Biochemist: How does a binder get a grip on a surface where greasy side chains lie among glutamates, histidines and loop backbone, all of which are content in water? That is the problem at this site on a PRD domain-containing protein from Lactobacillaceae.

The target sequence is: MSGMDEPWLTEDVQKVLREAHHQAETADALAYVFKLMRQAEIEPTELQLVILINHVSEMVDRSITGEQLPAVEPEMFAGVSPVALNIAGQLVNHLGNLSDSEKYVVSIHFETALQNS

The starting binder, a nanobody, is: EVQLVESGGGLVKPGGSLRLSCAASGFTLESYVMAWFRQAPGKEREFVSAILPIGNTKYADSVKGRFTISRDNAKNSLYLQMNSLRAEDTAVYYCARGKEAYVTPDESDYDYWGQGTLVTVSS

Modelled complex:
């Protein structure tokens, strides 16, 4: 068995990659995200994963263009776990050129997947 | 196909209550920011309330303490409990799905909308 179990590389996931504006950069970002989720034992549902990777593709776009999400209210994200925030921060740092709002927003996707178990 | 269908609107006296429902199909409601907006005759559509996937909520100042947003994930439905209704609450109420996992009063940040349900608060 390879070191990468790919139950997550479904047709829906591949469709998001085919439709990404920056396919190579998005594929790199997703490989990084899959690594982080494996390390944290996060097991998203198929739907949660498709939503996450669409969002990551848009984060890649914003990282390249410099467009920023609006400032968010951190208190709206109370209850997001330290694990989810840490993974979100690592992703934001990996992509670069992203506002702090990106950490909070993407952390929702990691948190909902963490709550599956 | 994504659809949002509001119901529960009607005529109610000032001080009364109504509960609006929004049935979602074609997507899992709990995975998205879901919101209520309203539009009074001759006015711009305005933000009322929203709920995040993690369950946190936001309200417009004009409705805080009187309105409660909620959802039933098993029924894939969103609700708005409206208490202590006032004449200025008269509007068509819309259910909307957010593009991103944050709350925004900007209607352009919502990608799907219901057809609306009319609430009339009148003597």
């Amino acid at each position: 068995m390879s070191g990468m179990d790919e139950p997550w590389l479904t047709e829906d996931v591949q469709k998001v990659l085919r439709e990404a504006h920056h396919q190579a950069e998005t594929a790199d970002a997703l490989a990084y995200v899959f690594k982080l989720m494996r390390q944290a034992e996060i097991e998203p549902t198929e739907l949660q994963l498709v939503i996450l990777i669409n969002h990551v593709s848009e984060m890649v776009d914003r990282s390249i263009t410099g467009e920023q999400l609006p400032a968010v209210e951190p208190e709206m994200f109370a209850g997001v776990s330290p694990v989810a925030l840490n993974i979100a921060g690592q992703l934001v740092n990996h992509l670069g050129n992203l506002s702090d709002s990106e950490k909070y927003v993407v952390s929702i996707h990691f948190e909902t997947a963490l709550q599956n178990s | 196909e994504v659809q949002l269908v509001e119901s529960g609107g009607g005529l109610v006296k000032p001080g009364g209550s109504l509960r609006l429902s929004c049935a979602a199909s074609g997507f899992t409601l709990e995975s998205y920011v879901m919101a209520w907006f309203r539009q009074a005759p001759g006015k711009e559509r305005e933000f009322v309330s929203a709920i995040l996937p993690i369950g946190n909520t936001k309200y417009a100042d004009s409705v805080k303490g009187r309105f409660t947003i909620s959802r039933d994930n098993a029924k894939n439905s969103l609700y708005l409990q409206m208490n202590s209704l006032r004449a200025e609450d008269t509007a068509v109420y819309y259910c909307a799905r957010g593009k991103e996992a944050y709350v925004t009063p900007d209607e352009s940040d919502y990608d799907y909308w219901g057809q609306g349900t009319l609430v009339t608060v009148s003597s």

Structural biologist: Every structure and binding effect we discuss is computed, not measured. Numbering runs sequentially along each chain and follows no antibody scheme. Each mutant is made from, and compared with, the best design so far, the incumbent.

Biochemist: Take Pro53 to Leu, in the binder's CDR2. The proline rests on target Ile108. Is this mutant predicted to bind worse than the starting design?

Structural biologist: Yes, far worse. Leucine keeps Ile108 and reaches target Thr112, but binder Asn56 loses its hydrogen bond to the backbone of target Ala78. Proline's rigid ring may hold the loop in shape for that bond.

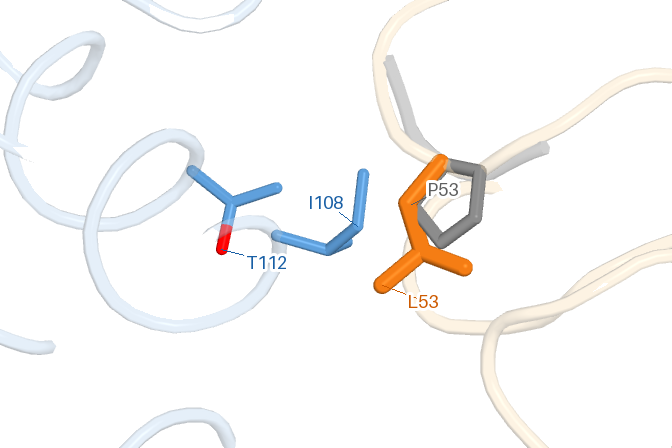
Pro53 to Leu, with the old side chain in gray, the new one in orange, and target Ile108 and Thr112 in blue. The close-ups each come from a single predicted structure, whose polar contacts are dashed; the discussion ignores those that don't recur across predictions.

Biochemist: Ser31, in CDR1, only grazes target Leu47 and Ile51. With Ser31 to Leu, would the modelled binder hold on more firmly?

Structural biologist: Yes, more firmly, and this becomes the incumbent. Leucine lies against target Leu47, Gln48 and Ile51, while binder Leu52 picks up target Phe77. The larger side chain probably covers hydrophobic helix surface that serine leaves exposed.

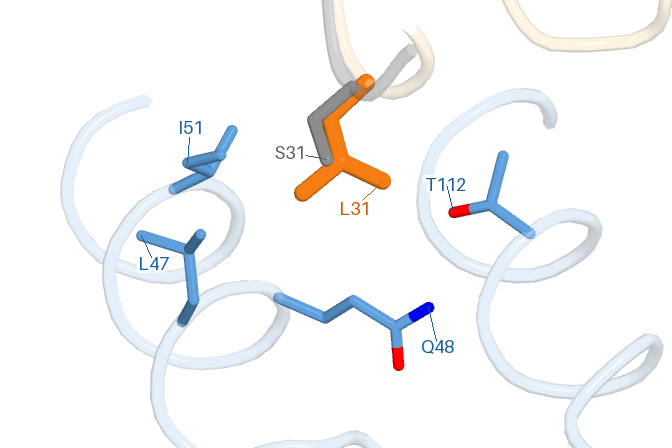
Ser31 to Leu, beside target Leu47, Gln48, Ile51 and Thr112.

Biochemist: In CDR3, Tyr102 contacts target Pro70, Val72 and Val105. Is predicted complex formation favoured or disfavoured by Tyr102 to Asp?

Structural biologist: Strongly disfavoured. No reliable bound arrangement emerges, so I can't describe new contacts. A short, charged side chain is presumably a poor substitute for a ring on that nonpolar patch.

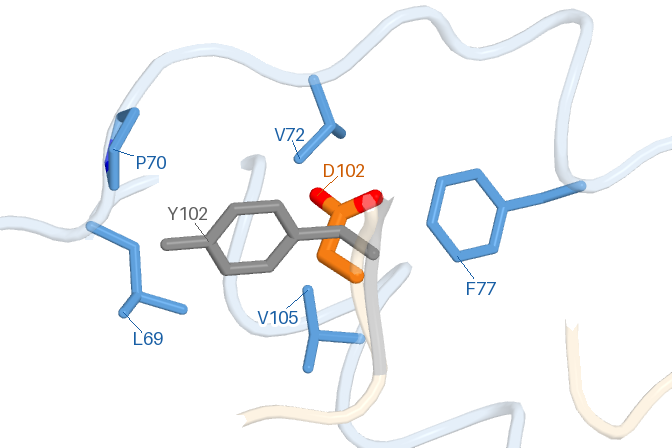
Tyr102 to Asp, laid onto the earlier design's pose, with target Leu69, Pro70, Val72, Phe77 and Val105.

Biochemist: Its neighbour Ala101 touches target Ile108. True or false: Ala101 to Phe weakens predicted binding.

Structural biologist: False, it strengthens it, and the swap joins Leu31 in the incumbent. The ring meets target Ile51 and His109, apparently spanning a gap too wide for alanine. That seems to outweigh two losses: binder Leu52's contact with target Phe77, and binder Glu100's hydrogen bond to target His55.

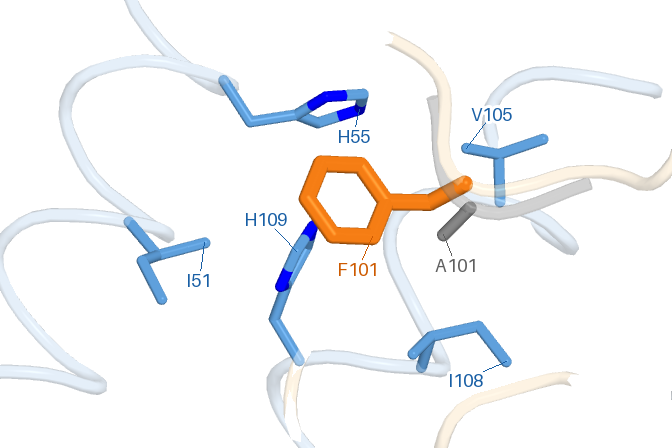
Ala101 to Phe, among target Ile51, His55, Val105, Ile108 and His109.

Biochemist: Thr28, in CDR1, just brushes target Leu47. Is the Thr28 to Glu mutant expected to bind worse than the incumbent?

Structural biologist: No, they're comparable, so threonine stays. Glutamate makes fuller contact with Leu47, but that seems to be worth little at the edge of the interface.

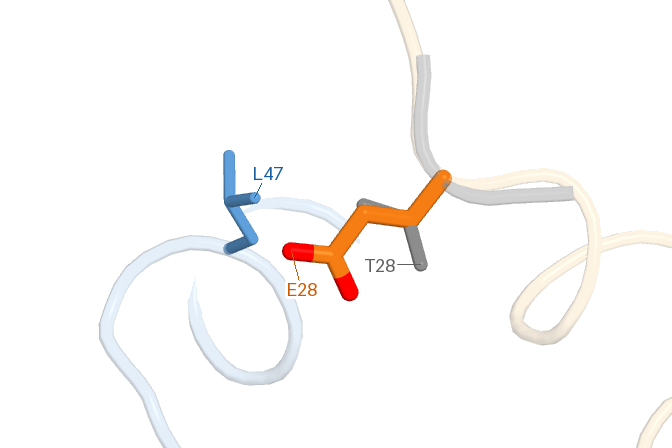
Thr28 to Glu, next to target Leu47.

Biochemist: Asn56, in CDR2, hydrogen-bonds to the backbone of target Met76 and Ala78 and leans on Met76. Would Asn56 to Tyr give a firmer predicted hold?

Structural biologist: No, a less firm one. Tyrosine lies against target Glu75 and Met76, and binder Val103 gains a contact with Met76 as binder Lys58 loses one. Both backbone hydrogen bonds vanish, and the new packing probably can't repay them.

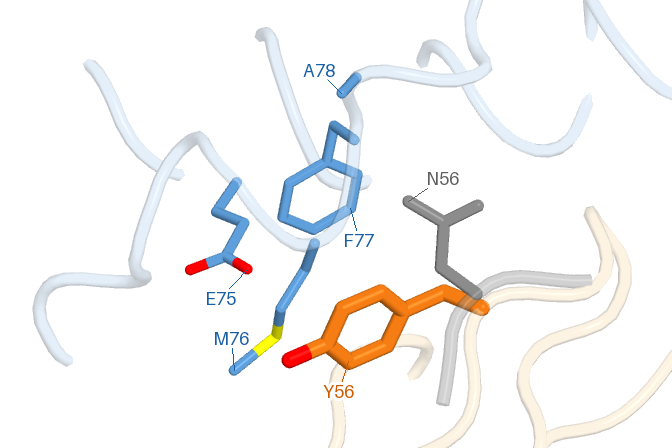
Asn56 to Tyr, with target Glu75, Met76, Phe77 and Ala78.

Biochemist: Back in CDR3, Phe101 sits against target Ile51 and His109. Does Phe101 to Pro favour or disfavour the modelled complex?

Structural biologist: It disfavours it heavily. Proline touches target Val105, Ile108 and His109, and binder Glu100 regains its bond to target His55, but the Ile51 contact is gone. Proline likely lacks the reach, and may also strain the loop.

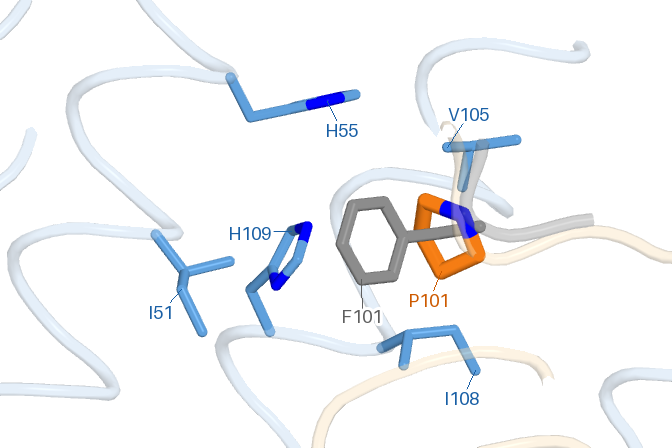
Phe101 to Pro, among target Ile51, His55, Val105, Ile108 and His109.

Biochemist: Thr57, in CDR2, hardly reaches target Met76. True or false: Thr57 to Asn makes a weaker binder in the predictions.

Structural biologist: False; binding barely shifts, and the incumbent stands. Asparagine also only skims Met76, so neither side chain appears to contribute much.

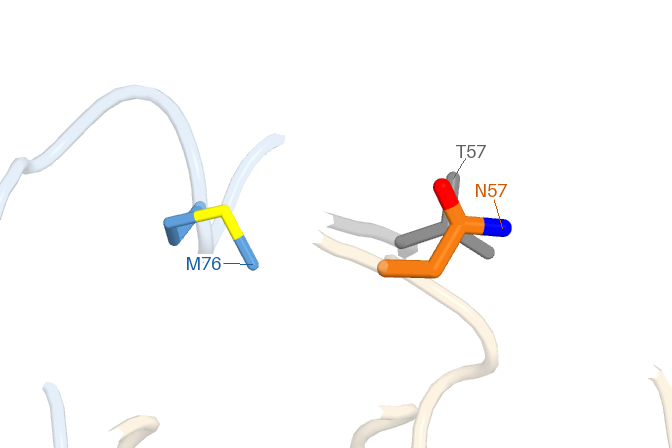
Thr57 to Asn, near target Met76.

Biochemist: Asn56 to Ile replaces the amide that bonds to the target backbone at Met76 and Ala78. Is this mutant computed to bind worse than the incumbent?

Structural biologist: Yes, much worse. Isoleucine still touches Met76, and binder Ile54 adds target Gly79, but a hydrocarbon side chain can't form hydrogen bonds. Covering polar backbone without giving it a partner is probably costly.

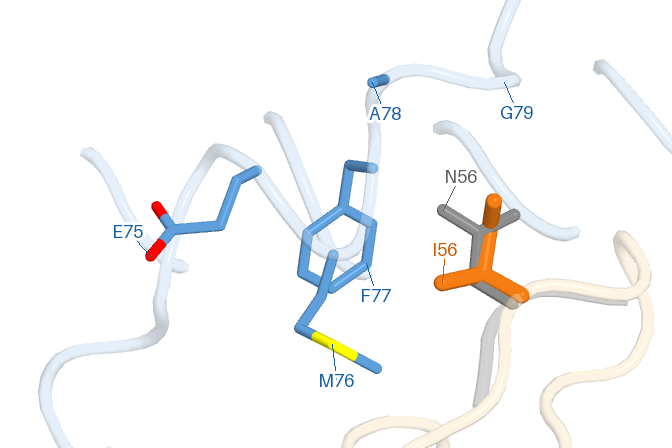
Asn56 to Ile, with target Glu75, Met76, Phe77, Ala78 and Gly79.

Biochemist: Lys58, in CDR2, forms a salt bridge with target Glu73 and lies along Met76. With Lys58 to Tyr, would the binder be expected to hold more firmly?

Structural biologist: No, less firmly. Tyrosine scarcely meets Glu73 and leaves Met76. Binder Val103 picks up that methionine, but Asn56 stops packing against it, and binder Leu31 loses target Gln48. Either the broken salt bridge or the disturbed packing could be responsible.

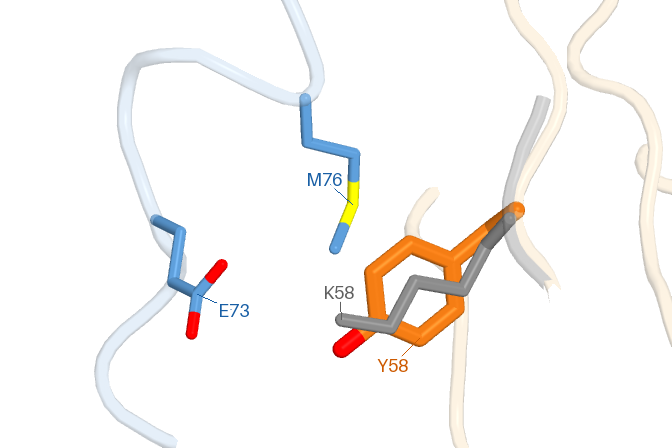
Lys58 to Tyr, beside target Glu73 and Met76.

Biochemist: Phe101 to His changes the CDR3 ring that contacts target Ile51 and His109. Is complex formation predicted to be favoured or disfavoured?

Structural biologist: Disfavoured. Histidine touches target Ile108 and His109 but misses Ile51, though binder Glu100 bonds to target His55 again. A smaller, more polar ring seems less suited to this partly hydrophobic spot.

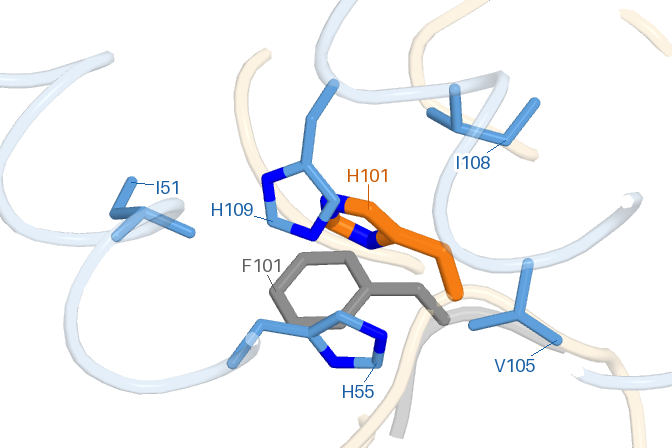
Phe101 to His, among target Ile51, His55, Val105, Ile108 and His109.

Biochemist: True or false: Phe101 to Arg, at that same spot between target Ile51 and His109, weakens computed binding.

Structural biologist: True, and by a lot. Arginine contacts target Ile108 and His109 but not Ile51, and binder Leu31 loses target Gln48. Length alone apparently isn't enough, and partly burying a charge probably adds a penalty.

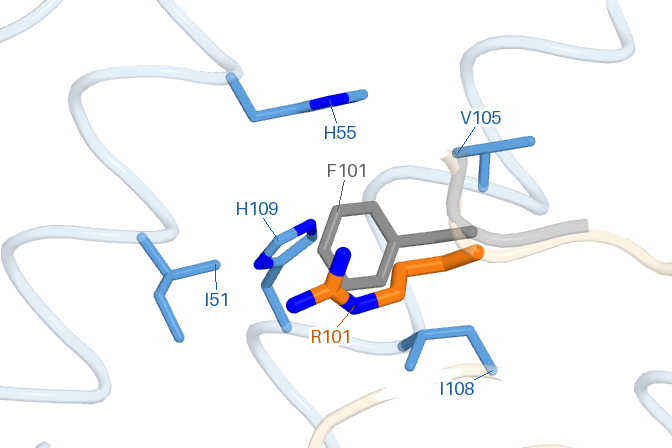
Phe101 to Arg, with target Ile51, His55, Val105, Ile108 and His109.

Biochemist: And Phe101 to Gly, where the ring meets target Ile51 and His109? Is that mutant predicted to bind worse than the incumbent?

Structural biologist: Yes, far worse. Glycine makes only glancing contact with target Phe77, Val105 and Ile108. Binder Glu100 gains a salt bridge to target Arg62, but the vacated space and a floppier loop likely matter more.

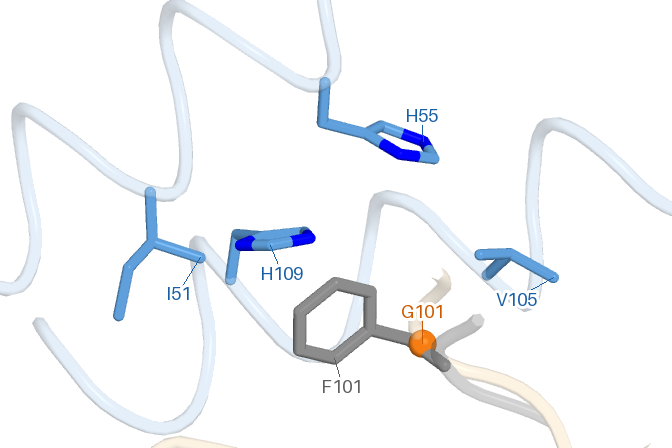
Phe101 to Gly, with target Ile51, His55, Val105 and His109.

Biochemist: In the incumbent's CDR3, Tyr102 covers target Leu69, Pro70, Val72 and Val105. Would Tyr102 to Leu tighten the modelled grip?

Structural biologist: No, it loosens it. Leucine keeps only Pro70 and Val105, and binder Leu31 loses target Gln48. Binder Glu100 gains bonds to target His55 and Arg62, and binder Phe101 reaches target Ile108, without making up the difference. Being nonpolar may explain why leucine costs less than aspartate, but the patch seems to prefer a broad ring.

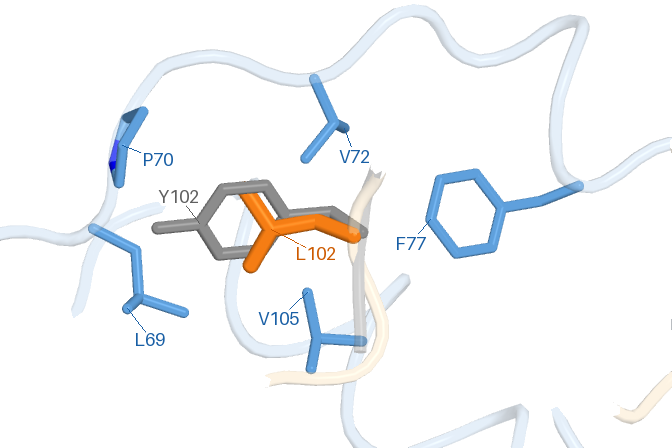
Tyr102 to Leu, with target Leu69, Pro70, Val72, Phe77 and Val105.

Biochemist: Return to Thr28 in CDR1, with its faint touch on target Leu47. Does Thr28 to Ile favour or disfavour the predicted complex?

Structural biologist: It strongly disfavours it. Isoleucine settles on Leu47, but binder Leu31 loses target Gln48, and binder Phe101 trades target Ile51 for Ile108. Since glutamate contacts Leu47 harmlessly, those shifts elsewhere may be the cause, though the contacts don't fully explain so large a drop.

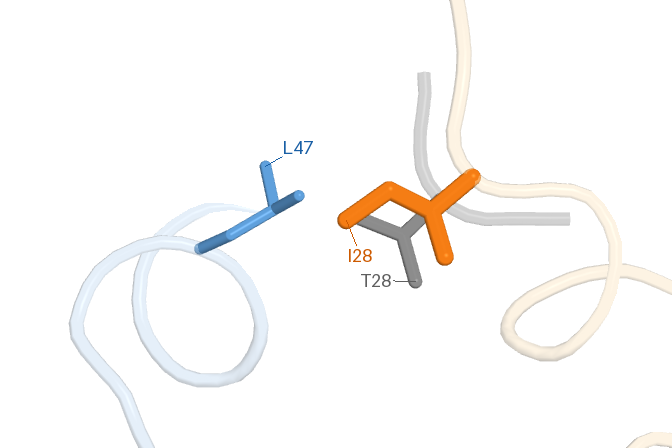
Thr28 to Ile, next to target Leu47.

Biochemist: Lys58 pairs with target Glu73 and touches Met76. True or false: Lys58 to Asn weakens predicted binding.

Structural biologist: False; it hardly moves, and lysine stays. Asparagine gives up the salt bridge but keeps Met76. That suggests the charge pair is dispensable, and that tyrosine's trouble here lies in the disturbed packing.

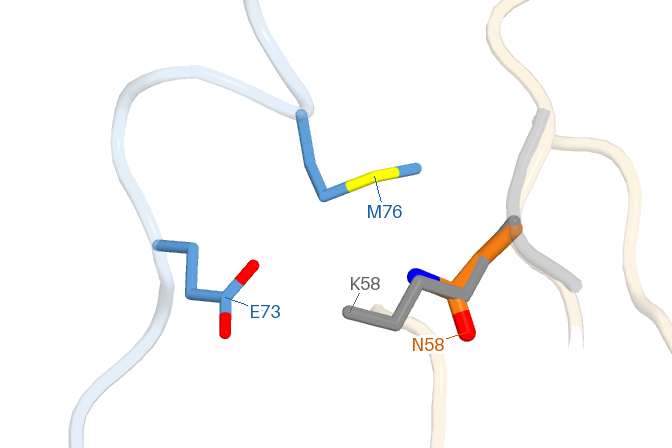
Lys58 to Asn, beside target Glu73 and Met76.

Biochemist: Leu52, in CDR2, nestles against target Met76 and Ile108. Is the Leu52 to Arg mutant expected to bind worse than the incumbent?

Structural biologist: Yes, far worse. Its placement on the target is too uncertain to read contacts from. Plausibly, a long, charged side chain can't be accommodated between those hydrophobic residues.

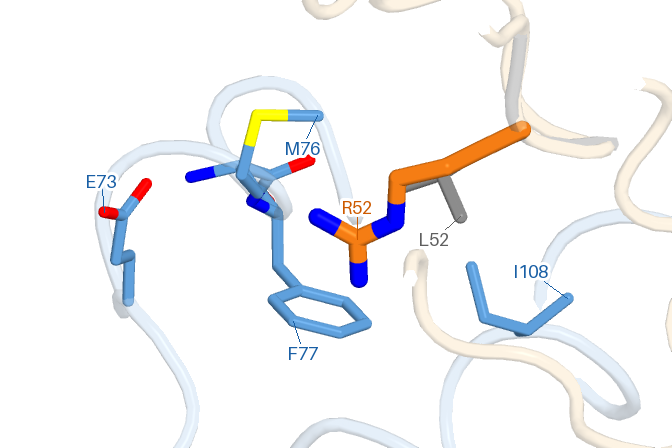
Leu52 to Arg, laid onto the earlier design's pose, with target Glu73, Met76, Phe77 and Ile108.

Biochemist: Consider Asn56 to Asp, at the CDR2 residue bonded to the backbone of target Met76 and Ala78. Would the modelled binder hold on more firmly?

Structural biologist: No, much less firmly. Aspartate still touches Met76 but makes neither hydrogen bond. Although similar in shape, it lacks the amide's donor group and brings a negative charge, which probably sits badly near backbone carbonyls.

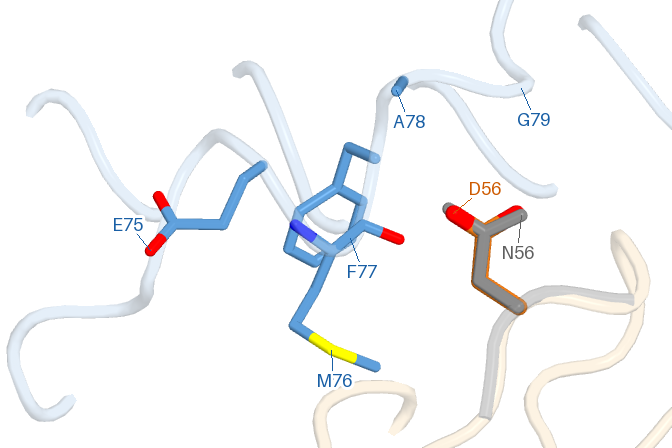
Asn56 to Asp, with target Glu75, Met76, Phe77, Ala78 and Gly79.

Biochemist: Which design comes out best overall?

Structural biologist: The one carrying Ser31 to Leu and Ala101 to Phe. It is predicted to bind far better than the start, and its interface is modelled with confidence.

Its sequence is: EVQLVESGGGLVKPGGSLRLSCAASGFTLELYVMAWFRQAPGKEREFVSAILPIGNTKYADSVKGRFTISRDNAKNSLYLQMNSLRAEDTAVYYCARGKEFYVTPDESDYDYWGQGTLVTVSS

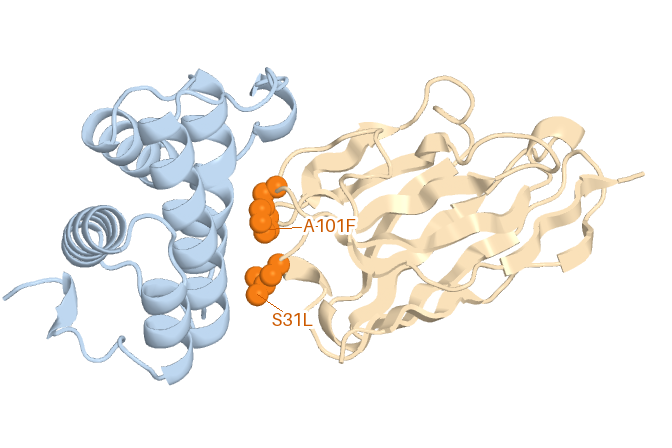
The whole final complex, with the target in pale blue, the binder in pale orange, and the changed side chains, Leu31 and Phe101, as orange spheres.

Biochemist: So what does this target want from a binder?

Structural biologist: The predictions favour well-fitted hydrophobic contacts around one precise polar attachment. In CDR1, that means leucine at 31 over target Leu47, Gln48 and Ile51. In CDR3, it means a large nonpolar ring at 101, reaching target Ile51 and His109, and tyrosine at 102 across target Leu69, Pro70, Val72 and Val105. In CDR2, they favour Leu52 and Pro53 against target Ile108, and the amide of Asn56 bonded to the target's loop backbone. Binder Tyr32 and Ile54 also make contact, though no swap tests them.

Charge pairing seems to matter less: at binder position 58, staying against target Met76 appears more useful than the salt bridge. Asparagine at 57 and glutamate at 28 are tolerated without gain. The predictions argue against charged side chains at 52, 101 and 102, smaller ones at 101 and 102, and giving up the amide at 56. They also warn against adding hydrophobic bulk indiscriminately, since isoleucine at 28, leucine at 53 and tyrosine at 58 each cost contacts elsewhere and weaken predicted binding.